# Fitting a minibinder to 7,8-dihydroneopterin aldolase

This site on bacterial 7,8-dihydroneopterin aldolase posed a problem of mixed chemistry. Leucine, valine and alanine side chains on its helices lay among glutamates, arginines and glutamines. A binder had to cover the greasy patch while offering polar partners to the surrounding groups, which pay a price for losing their water.

Target sequence: MKGTIGLRRLRIDCIVGIHPHEREAVQPLFVDVELDRDFGPAADSESVVDTVDYSEVAAVLSQLAQERRYQLIETFAEEGAALLLERFQGVRAVRMTIAKPQAVPEADAAFVRVERERAT

Starting binder, a 93-residue minibinder: GKLSEEEYDYASKLNFRIIRALGKADPKVEDFSEEEKEVFEELSKTFRELVALKKKIVKNGYEASEEEEEELEELMEKAEEYLDELEEILASK

Predicted starting complex, target first:
């Protein structure tokens, strides 16, 4: 049995970007993240071991962005997806979109989207 | 001392150690004793408390009050204790 869980518009206030003013003040990023996982065959939905905790997903991504103070949102997306696969061994794939609303004044946001699958 | 770059770097390294230990334990937790499961759950809870506290500090421009510094030290000490226990559990498996 296959399923996807995730978060929509997770707000993370962090230092991100390459410009001097971006290194001195936090700005919001918004993260959409999807985690694909297999539930065992005939497994009931009450298995606690197989459950991905949404709060833990949010904490992992927030911690990473806040500690690493990335220059590029691409790097955050790649490392975030990898770290989620490391944290949640039952997840087969992570899809992640990071939106940076303040990057381009003429746009609602600049964004990056990555997908990372567990190697077999 | 004050919340320096050294304290920030140490906290960051601790959090990544926590994430990795929780990840190694994740596929094995069903086979843990109740006492071992409690260690896993308390570490996970403490990690989320650490992140929540850091969110407040980051929102205030990476500046912590004296009270927040004390709370951070207490949470980090608690996390280190549970992390050491979890790593011992993992080593015994």
């Amino acid at each position: 049995m296959k399923g996807t869980i995730g978060l929509r518009r997770l707000r993370i206030d962090c230092i991100v970007g390459i410009h001097p003013h971006e290194r001195e003040a936090v700005q919001p990023l918004f993260v959409d993240v999807e985690l694909d996982r297999d539930f065992g065959p005939a497994a009931d939905s009450e298995s606690v071991v197989d459950t991905v905790d949404y709060s833990e997903v949010a904490a992992v991504l927030s911690q990473l962005a806040q500690e690493r103070r990335y220059q590029l949102i691409e790097t955050f997306a790649e490392e975030g997806a990898a770290l989620l696969l490391e944290r949640f061994q039952g997840v087969r794939a992570v899809r992640m979109t990071i939106a940076k609303p303040q990057a381009v004044p003429e746009a609602d946001a600049a964004f990056v989207r990555v997908e990372r699958e567990r190697a077999t | 001392g004050k919340l320096s770059e050294e304290e920030y770097d140490y906290a960051s390294k601790l959090n990544f150690r926590i994430i990795r230990a929780l990840g190694k334990a994740d596929p094995k937790v069903e086979d843990f004793s109740e006492e071992e499961k409690e260690v896993f759950e308390e570490l996970s809870k403490t990690f989320r408390e650490l992140v929540a506290l850091k969110k407040k500090i980051v929102k205030n421009g990476y500046e912590a009050s004296e009270e927040e510094e004390e709370e951070l030290e207490e949470l980090m000490e608690k996390a280190e204790e549970y992390l050491d226990e979890l790593e011992e559990i993992l080593a015994s498996k």

The binder's first helix lay along the target's Glu67, Leu83, Glu86 and Arg87, and its second along the stretch from target Asp53 to Glu67. A script chose the swaps, all in the binder, and each design was compared with the best so far, the incumbent. All structures and binding effects here were computed, and only experiments could confirm them.

## Leucine 22 to alanine, glycine 23 to asparagine

Binder Leu22 rested against target Arg87, while Gly23 grazed the target's Glu86, Arg87 and Gln89. The design ranked far lower than the starting binder. No reliable pose emerged, so the cause was uncertain: alanine may have given up useful packing, or asparagine may have crowded a close approach.

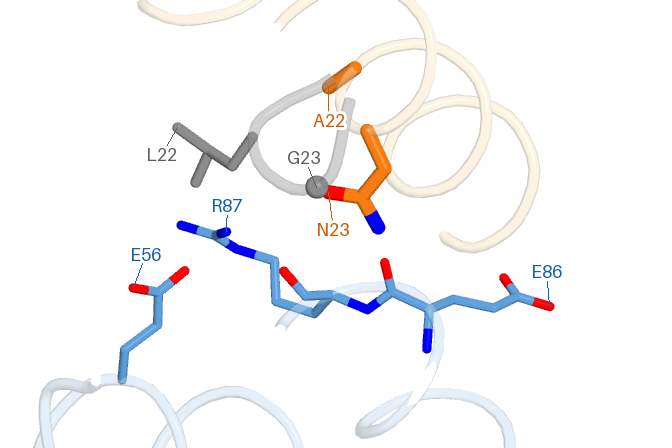
Glycine 23 to asparagine and leucine 22 to alanine near target Glu56, Glu86 and Arg87, with old side chains gray, new ones orange and target residues blue. Here and below, any dashes link polar atoms that lie close in one sampled model; the text follows the consensus of the predictions, so the two can differ.

## Isoleucine 19 to tryptophan, valine 51 to arginine

Both binder residues lay centrally, Ile19 against target Val60, Leu83 and Arg87, and Val51 against target Ala59 and Gln63. Predicted binding was much weaker, and the model could not place the binder with confidence. A large ring and a long charged chain probably suited these spots poorly, though either could have been responsible.

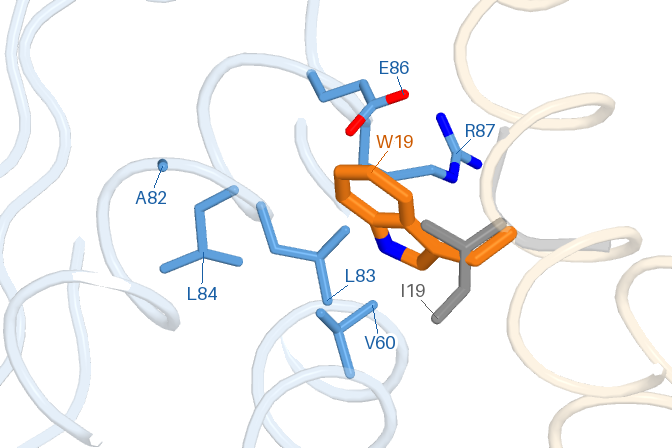
Isoleucine 19 to tryptophan, overlaid on the incumbent's pose, near target Val60, Leu83 and Arg87.

## Glycine 23 to phenylalanine, aspartate 26 to glutamine, phenylalanine 47 to isoleucine, lysine 54 to arginine

Binder Gly23 had little contact. Asp26 and Lys54 formed salt bridges with target Arg87 and Glu67, respectively, and Phe47 covered target Glu56, Ala59, Val60 and Gln63. Together the swaps were expected to reduce affinity sharply.

The binder shifted. Phe23 reached target Leu83, Glu86 and Arg87, and Arg54 kept its bridge, but Gln26 and Ile47 made no lasting contact. The added packing apparently could not offset the losses.

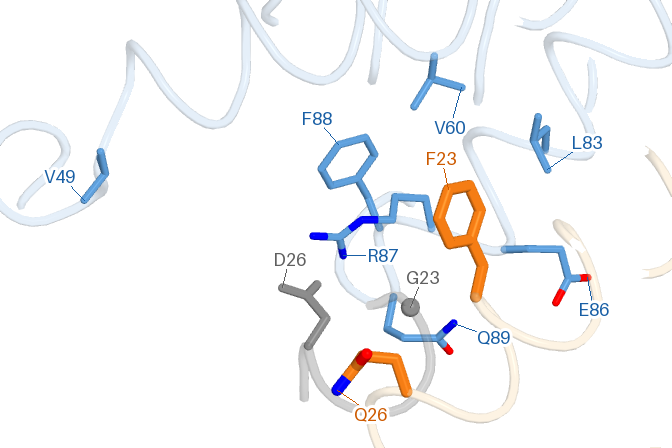
Glycine 23 to phenylalanine and aspartate 26 to glutamine near target Leu83, Glu86, Arg87 and Gln89.

## Serine 12 to lysine, arginine 48 to methionine

Binder Ser12 touched target Glu67, and Arg48 bridged to target Asp53 and Glu56 while leaning on Ser55. This pair was predicted to be very harmful, with no dependable pose. Methionine would have left the acidic patch without its polar partner, and Lys12 may have been repelled by target Arg68.

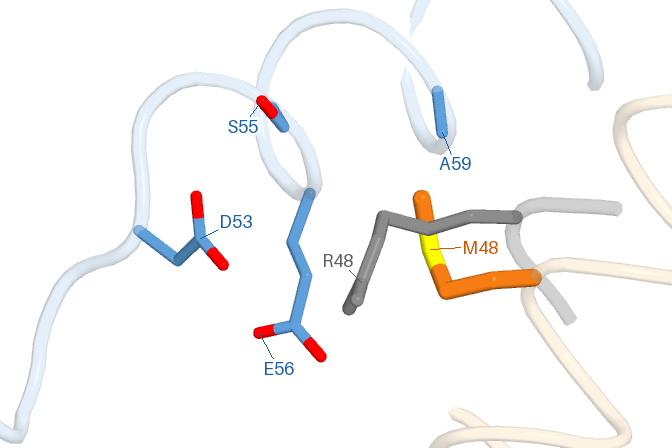
Arginine 48 to methionine near target Asp53, Ser55 and Glu56.

## Serine 12 to phenylalanine, tyrosine 62 to serine

Binder Ser12 sat against target Glu67, and Tyr62, in a loop, lay against target Ile15 and Arg69. Predicted affinity was far lower, and the placement was too uncertain to interpret. A rigid ring may have fitted badly at 12, or losing one at 62 may have loosened that edge.

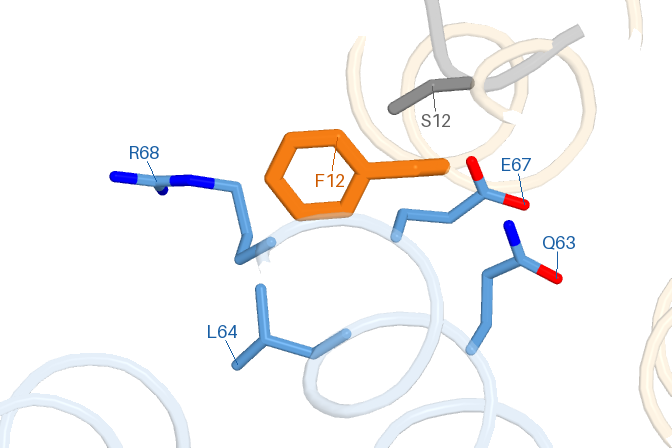
Serine 12 to phenylalanine, overlaid on the incumbent's pose, near target Gln63, Leu64, Glu67 and Arg68.

## Phenylalanine 16 to leucine, arginine 20 to histidine

On the binder's first helix, Phe16 contacted target Leu64, Arg68 and Leu83, and Arg20 paired with target Glu86. The design ranked about level with the incumbent, which stayed. Leu16 retained only the Leu83 contact, and His20 hydrogen-bonded to Glu86. This suggested that a smaller hydrophobe and a hydrogen bond could do much the same work.

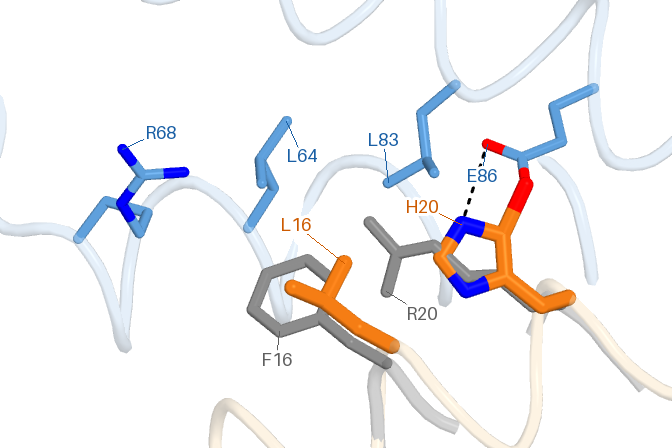
Phenylalanine 16 to leucine and arginine 20 to histidine near target Leu64, Arg68, Leu83 and Glu86.

## Tyrosine 8 to arginine, arginine 48 to glutamine

Binder Tyr8 hydrogen-bonded to the target backbone at Gln66 and Glu67 and touched the target's Glu67 and Arg69. Arg48 bridged to target Asp53 and Glu56. The swaps were predicted to be harmless but brought no gain, and were not kept. Gln48 hydrogen-bonded to Asp53, so a neutral polar group seemed adequate there. Arg8 sat near the like-charged Arg69, a cost that the ranking did not reflect.

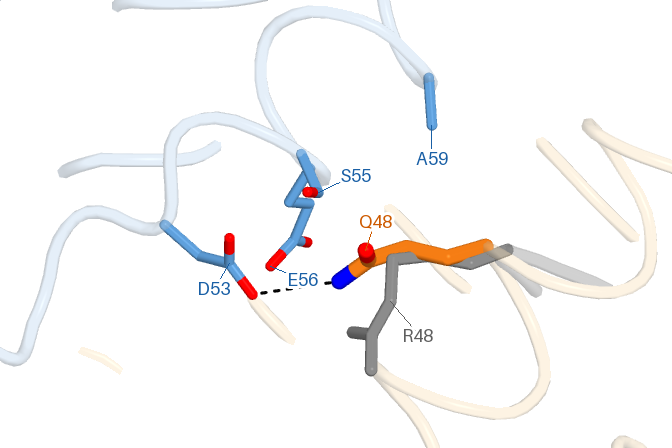
Arginine 48 to glutamine near target Asp53, Ser55 and Glu56.

## Phenylalanine 47 to tyrosine, lysine 54 to tyrosine

Binder Phe47 spread across target Glu56, Ala59, Val60 and Gln63, and Lys54 paired with target Glu67. Predicted binding was weaker. Tyr47 only skimmed the surface, while Tyr54 lay on target Gln63, Gln66 and Glu67 without a salt bridge. The added hydroxyl at 47 may have disturbed a snug fit, though the lost charge could also explain the decline.

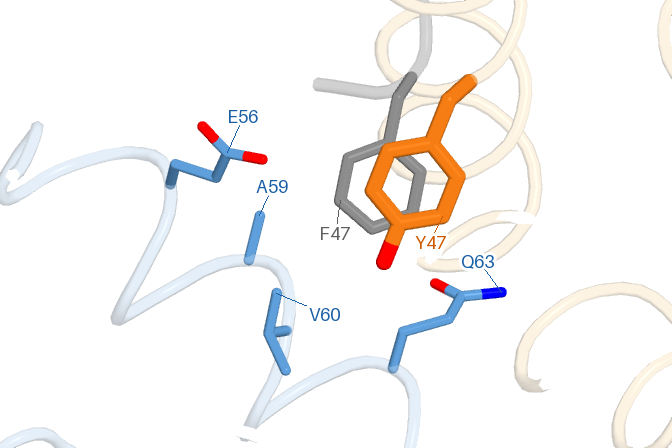
Phenylalanine 47 to tyrosine near target Glu56, Ala59, Val60 and Gln63.

## Glycine 23 to tryptophan, proline 27 to serine

Binder Gly23 brushed the target around Arg87, and Pro27 touched target Gln89. The design ranked much lower. Trp23 hydrogen-bonded to target Glu56 and met the target's Leu83, Glu86 and Arg87, while Ser27 lost contact. The binder also moved, pulling its Ile19 off target Val60 and Leu83. The large ring had probably wedged the helix away from the hydrophobic patch.

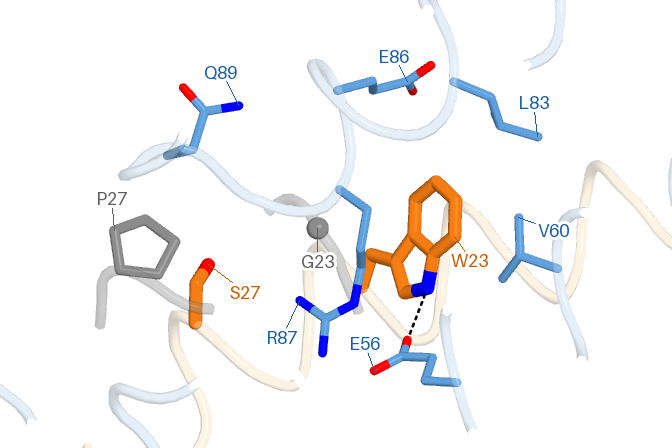
Glycine 23 to tryptophan and proline 27 to serine near target Glu56, Leu83, Arg87 and Gln89.

## Glycine 23 to phenylalanine, lysine 54 to tryptophan

Binder Gly23 lay close to target Glu86 and Arg87, and Lys54 supplied the salt bridge to target Glu67. These swaps were expected to reduce affinity greatly, and no convincing complex formed in the model. Crowding at 23 and an abandoned charge pair at 54 were both plausible causes.

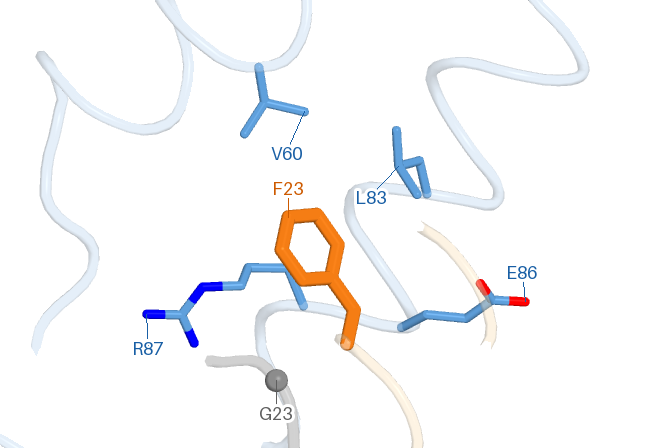
Glycine 23 to phenylalanine near target Val60, Leu83, Glu86 and Arg87.

## Glycine 23 to methionine, tyrosine 62 to asparagine

Binder Gly23 made only glancing contact, whereas Tyr62 leaned on target Ile15 and Arg69. Predicted affinity was much lower, with the pose unresolved. Even a flexible side chain may have been too much at 23, but the missing ring at 62 prevented a firm conclusion.

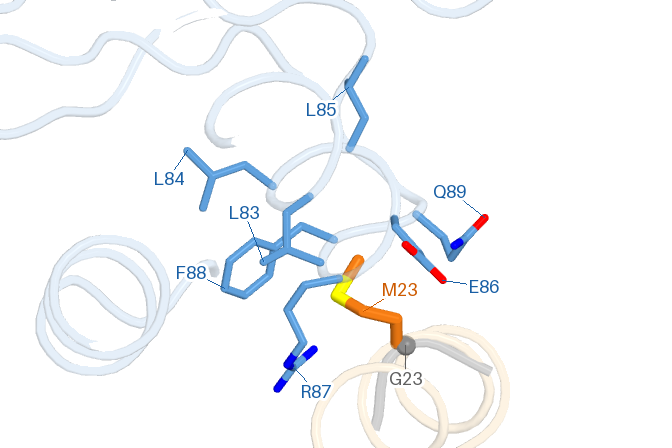
Glycine 23 to methionine, overlaid on the incumbent's pose, near target Leu83, Glu86, Arg87 and Gln89.

## Serine 12 to asparagine, asparagine 15 to tyrosine, lysine 54 to glutamate, tyrosine 62 to glutamine

Binder Ser12 and Lys54 both met target Glu67, Asn15 touched target Gln63, and Tyr62 contacted target Ile15 and Arg69. The combination ranked far below the incumbent and had no trustworthy pose. Reversing the charge at 54 would have set acid against acid, one likely liability among several.

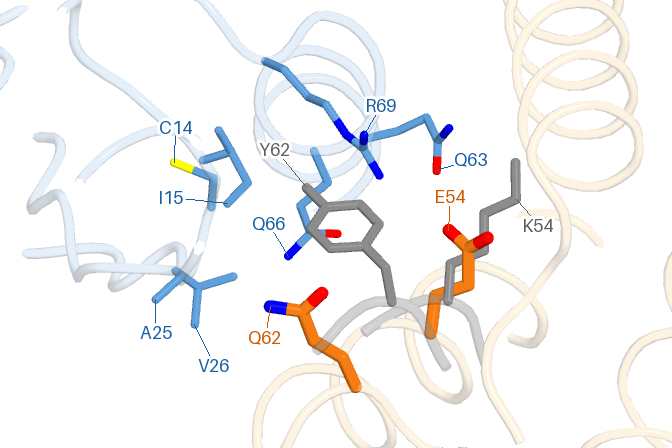
Tyrosine 62 to glutamine and lysine 54 to glutamate near target Ile15, Val26, Gln66 and Arg69.

## Tyrosine 8 to lysine, lysine 55 to leucine

Binder Tyr8 engaged target Gln66, Glu67 and Arg69, while Lys55 scarcely reached target Ser62 and Gln66. The pair was predicted to be harmful. Leu55 settled against those polar residues, Lys8 approached the positive Arg69, and binder Arg48 lost its bridge to target Glu56. Since arginine at 8 had been tolerated, repulsion alone was an incomplete explanation.

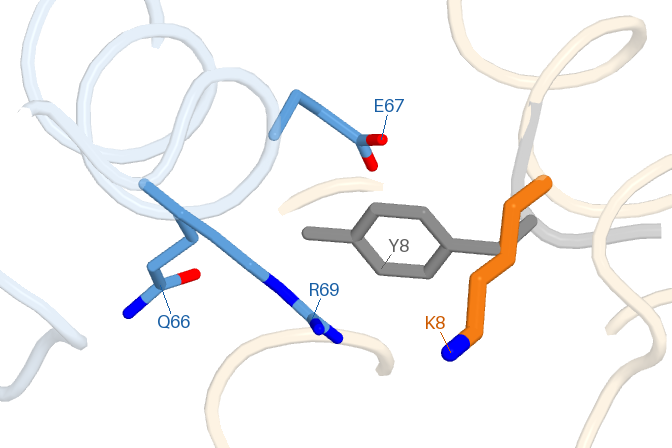
Tyrosine 8 to lysine near target Gln66, Glu67 and Arg69.

## Phenylalanine 16 to tryptophan, leucine 22 to methionine, aspartate 26 to tryptophan, phenylalanine 47 to leucine

Binder Phe16 and Phe47 covered the hydrophobic patch around target Leu83 and Val60, while Leu22 and Asp26 held target Arg87. Predicted binding was far weaker, and no credible placement was found. Removing a salt bridge while reshaping the central packing was probably too disruptive, but no single swap could be blamed.

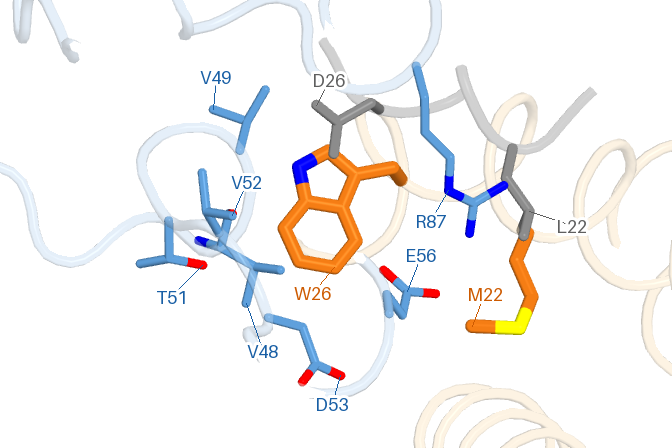
Aspartate 26 to tryptophan and leucine 22 to methionine near target Val49, Glu56 and Arg87.

## Phenylalanine 16 to methionine, valine 58 to isoleucine

Binder Phe16 lay against target Leu64, Arg68 and Leu83, and Val58 against target Gln66. The design ranked higher and became the incumbent. Met16 touched only Leu83, Ile58 stayed on Gln66, and binder Tyr8 lost its hydrogen bond to the backbone of target Gln66. The contacts did not explain the gain, although flexible methionine or larger isoleucine may have fitted more comfortably.

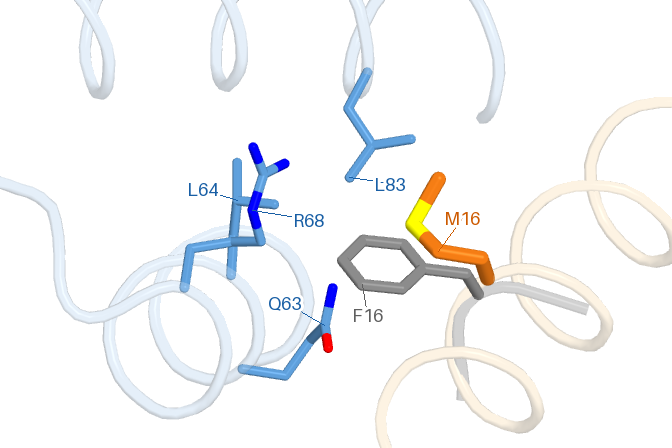
Phenylalanine 16 to methionine near target Leu64, Arg68 and Leu83.

## Glutamate 5 to asparagine, serine 44 to glutamate, arginine 48 to glutamate, tyrosine 62 to lysine

In the new incumbent, Glu5 paired with target Arg69, Ser44 hydrogen-bonded to target Glu56, Arg48 bridged to target Asp53 and Glu56, and Tyr62 touched target Ile15. Predicted affinity was far lower. Asn5 and Lys62 made no persistent contact, and both new glutamates faced the acidic patch. Repulsion there likely outweighed a new bridge from Glu44 to target Arg87.

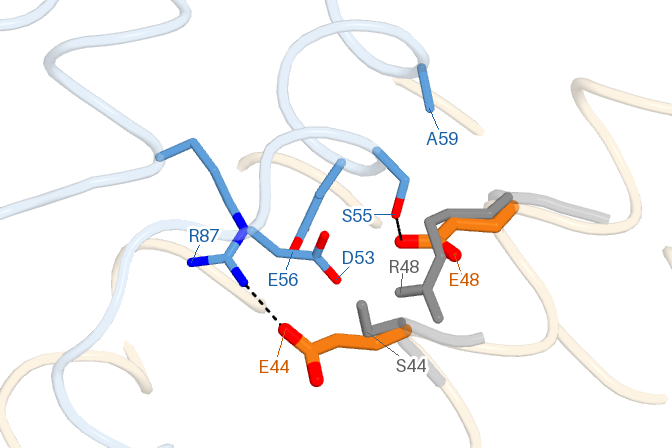
Arginine 48 to glutamate and serine 44 to glutamate near target Asp53, Glu56 and Arg87.

## Serine 12 to leucine, arginine 48 to lysine, lysine 59 to arginine, glycine 61 to glutamine

Binder Ser12 touched target Glu67, Arg48 paired with target Asp53 and Glu56, Lys59 hardly reached target Asp13, and Gly61 had no regular contact. This set was expected to enhance affinity, and all four swaps were carried forward.

Leu12 lay against target Glu67 and Arg68, whose side chains offer nonpolar stems. Lys48 kept the Asp53 bridge and hydrogen-bonded to target Ser55. Arg59 bridged to Asp13 despite the nearby target Arg11, while Gln61 stayed clear. The gain may have been shared among these new contacts.

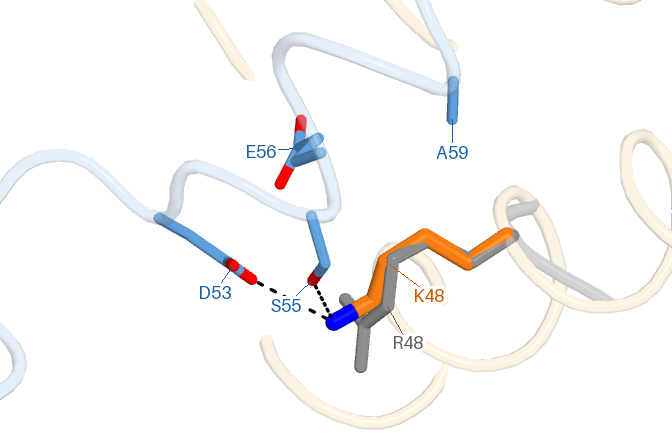
Arginine 48 to lysine near target Asp53, Ser55 and Glu56.

## Proline 27 to glycine, lysine 55 to glutamine

Binder Pro27 rested on target Gln89, and Lys55 just brushed target Gln66. Predicted binding was stronger, making this design the incumbent. Gln55 touched target Ile12 and hydrogen-bonded to the target's Asp13 backbone and to Gln66. Gly27 made no stable contact, but binder Asp26 now reached Gln89. An amide can both donate and accept hydrogen bonds, which probably suited position 55, though a more flexible loop may also have helped.

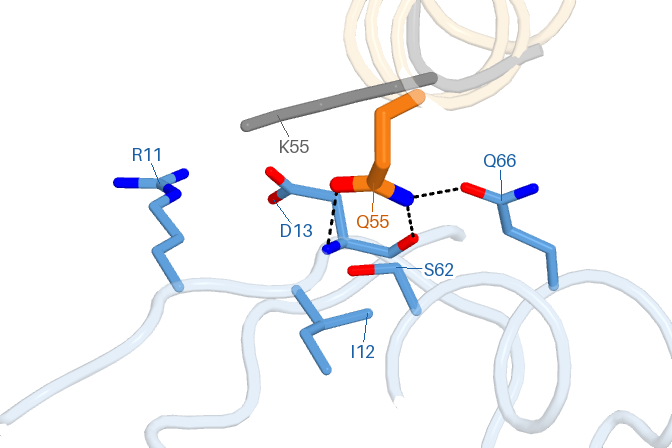
Lysine 55 to glutamine near target Ile12, Asp13 and Gln66.

## Arginine 20 to asparagine, arginine 59 to glutamine

Binder Arg20 bridged to target Glu86, and Arg59 to target Asp13, close to the target's Arg11. Predicted affinity was essentially unchanged, so the incumbent remained. Asn20 and Gln59 hydrogen-bonded to the same acids. Exposed salt bridges often add little over hydrogen bonds, and relief from Arg11's charge may have offset any loss.

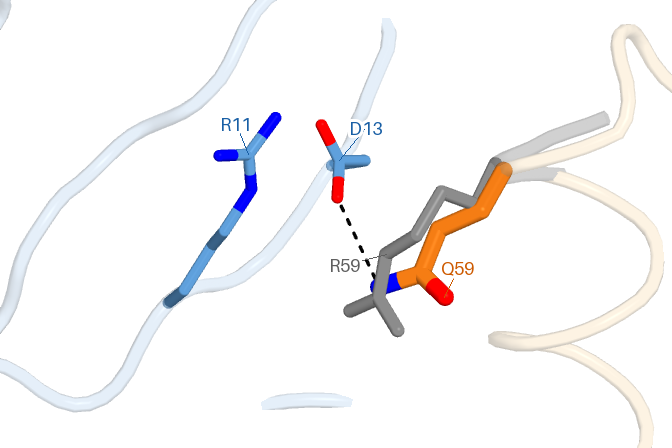
Arginine 59 to glutamine near target Arg11 and Asp13.

## The final design

The best design ranked far higher than the start and had a confidently predicted interface. It carried Leu12, Met16, Gly27, Lys48, Gln55, Ile58, Arg59 and Gln61.

Final binder: GKLSEEEYDYALKLNMRIIRALGKADGKVEDFSEEEKEVFEELSKTFKELVALKQKIIRNQYEASEEEEEELEELMEKAEEYLDELEEILASK

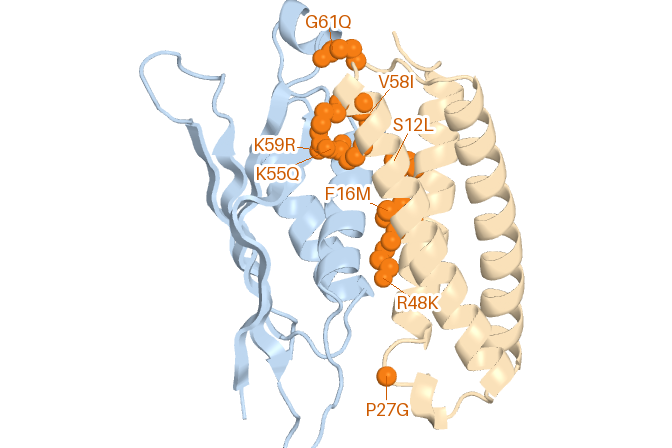
The final complex, with the target pale blue, the binder pale orange and side chains that differ from the start as orange spheres.

## What the predictions favored at this site

Because swaps always came in groups, these preferences were inferences. The predictions favored a hydrophobic center, with binder Ile19, Phe47 and Val51 over target Ala59, Val60 and Leu83, and a moderately sized residue such as methionine at 16. Leucine suited binder position 12, against target Glu67 and Arg68, and isoleucine suited 58, against target Gln66.

Around that center they favored matched polar partners: binder Asp26 with Leu22 beside target Arg87, Lys54 at target Glu67, and Gln55 between the target's Asp13 backbone and Gln66. Binder positions 20, 48 and 59 faced acids and accepted either a positive charge or a neutral hydrogen-bond donor.

The features to avoid, by prediction, were acids at binder positions 44 and 48, opposite target Asp53 and Glu56, and large or charged replacements at 19 and 51. Every design that replaced binder Gly23, Phe47, Lys54 or Tyr62 also ranked lower. Position 23 seemed to need the room that glycine left, since extra contacts there came with a displaced binder and weaker predicted binding.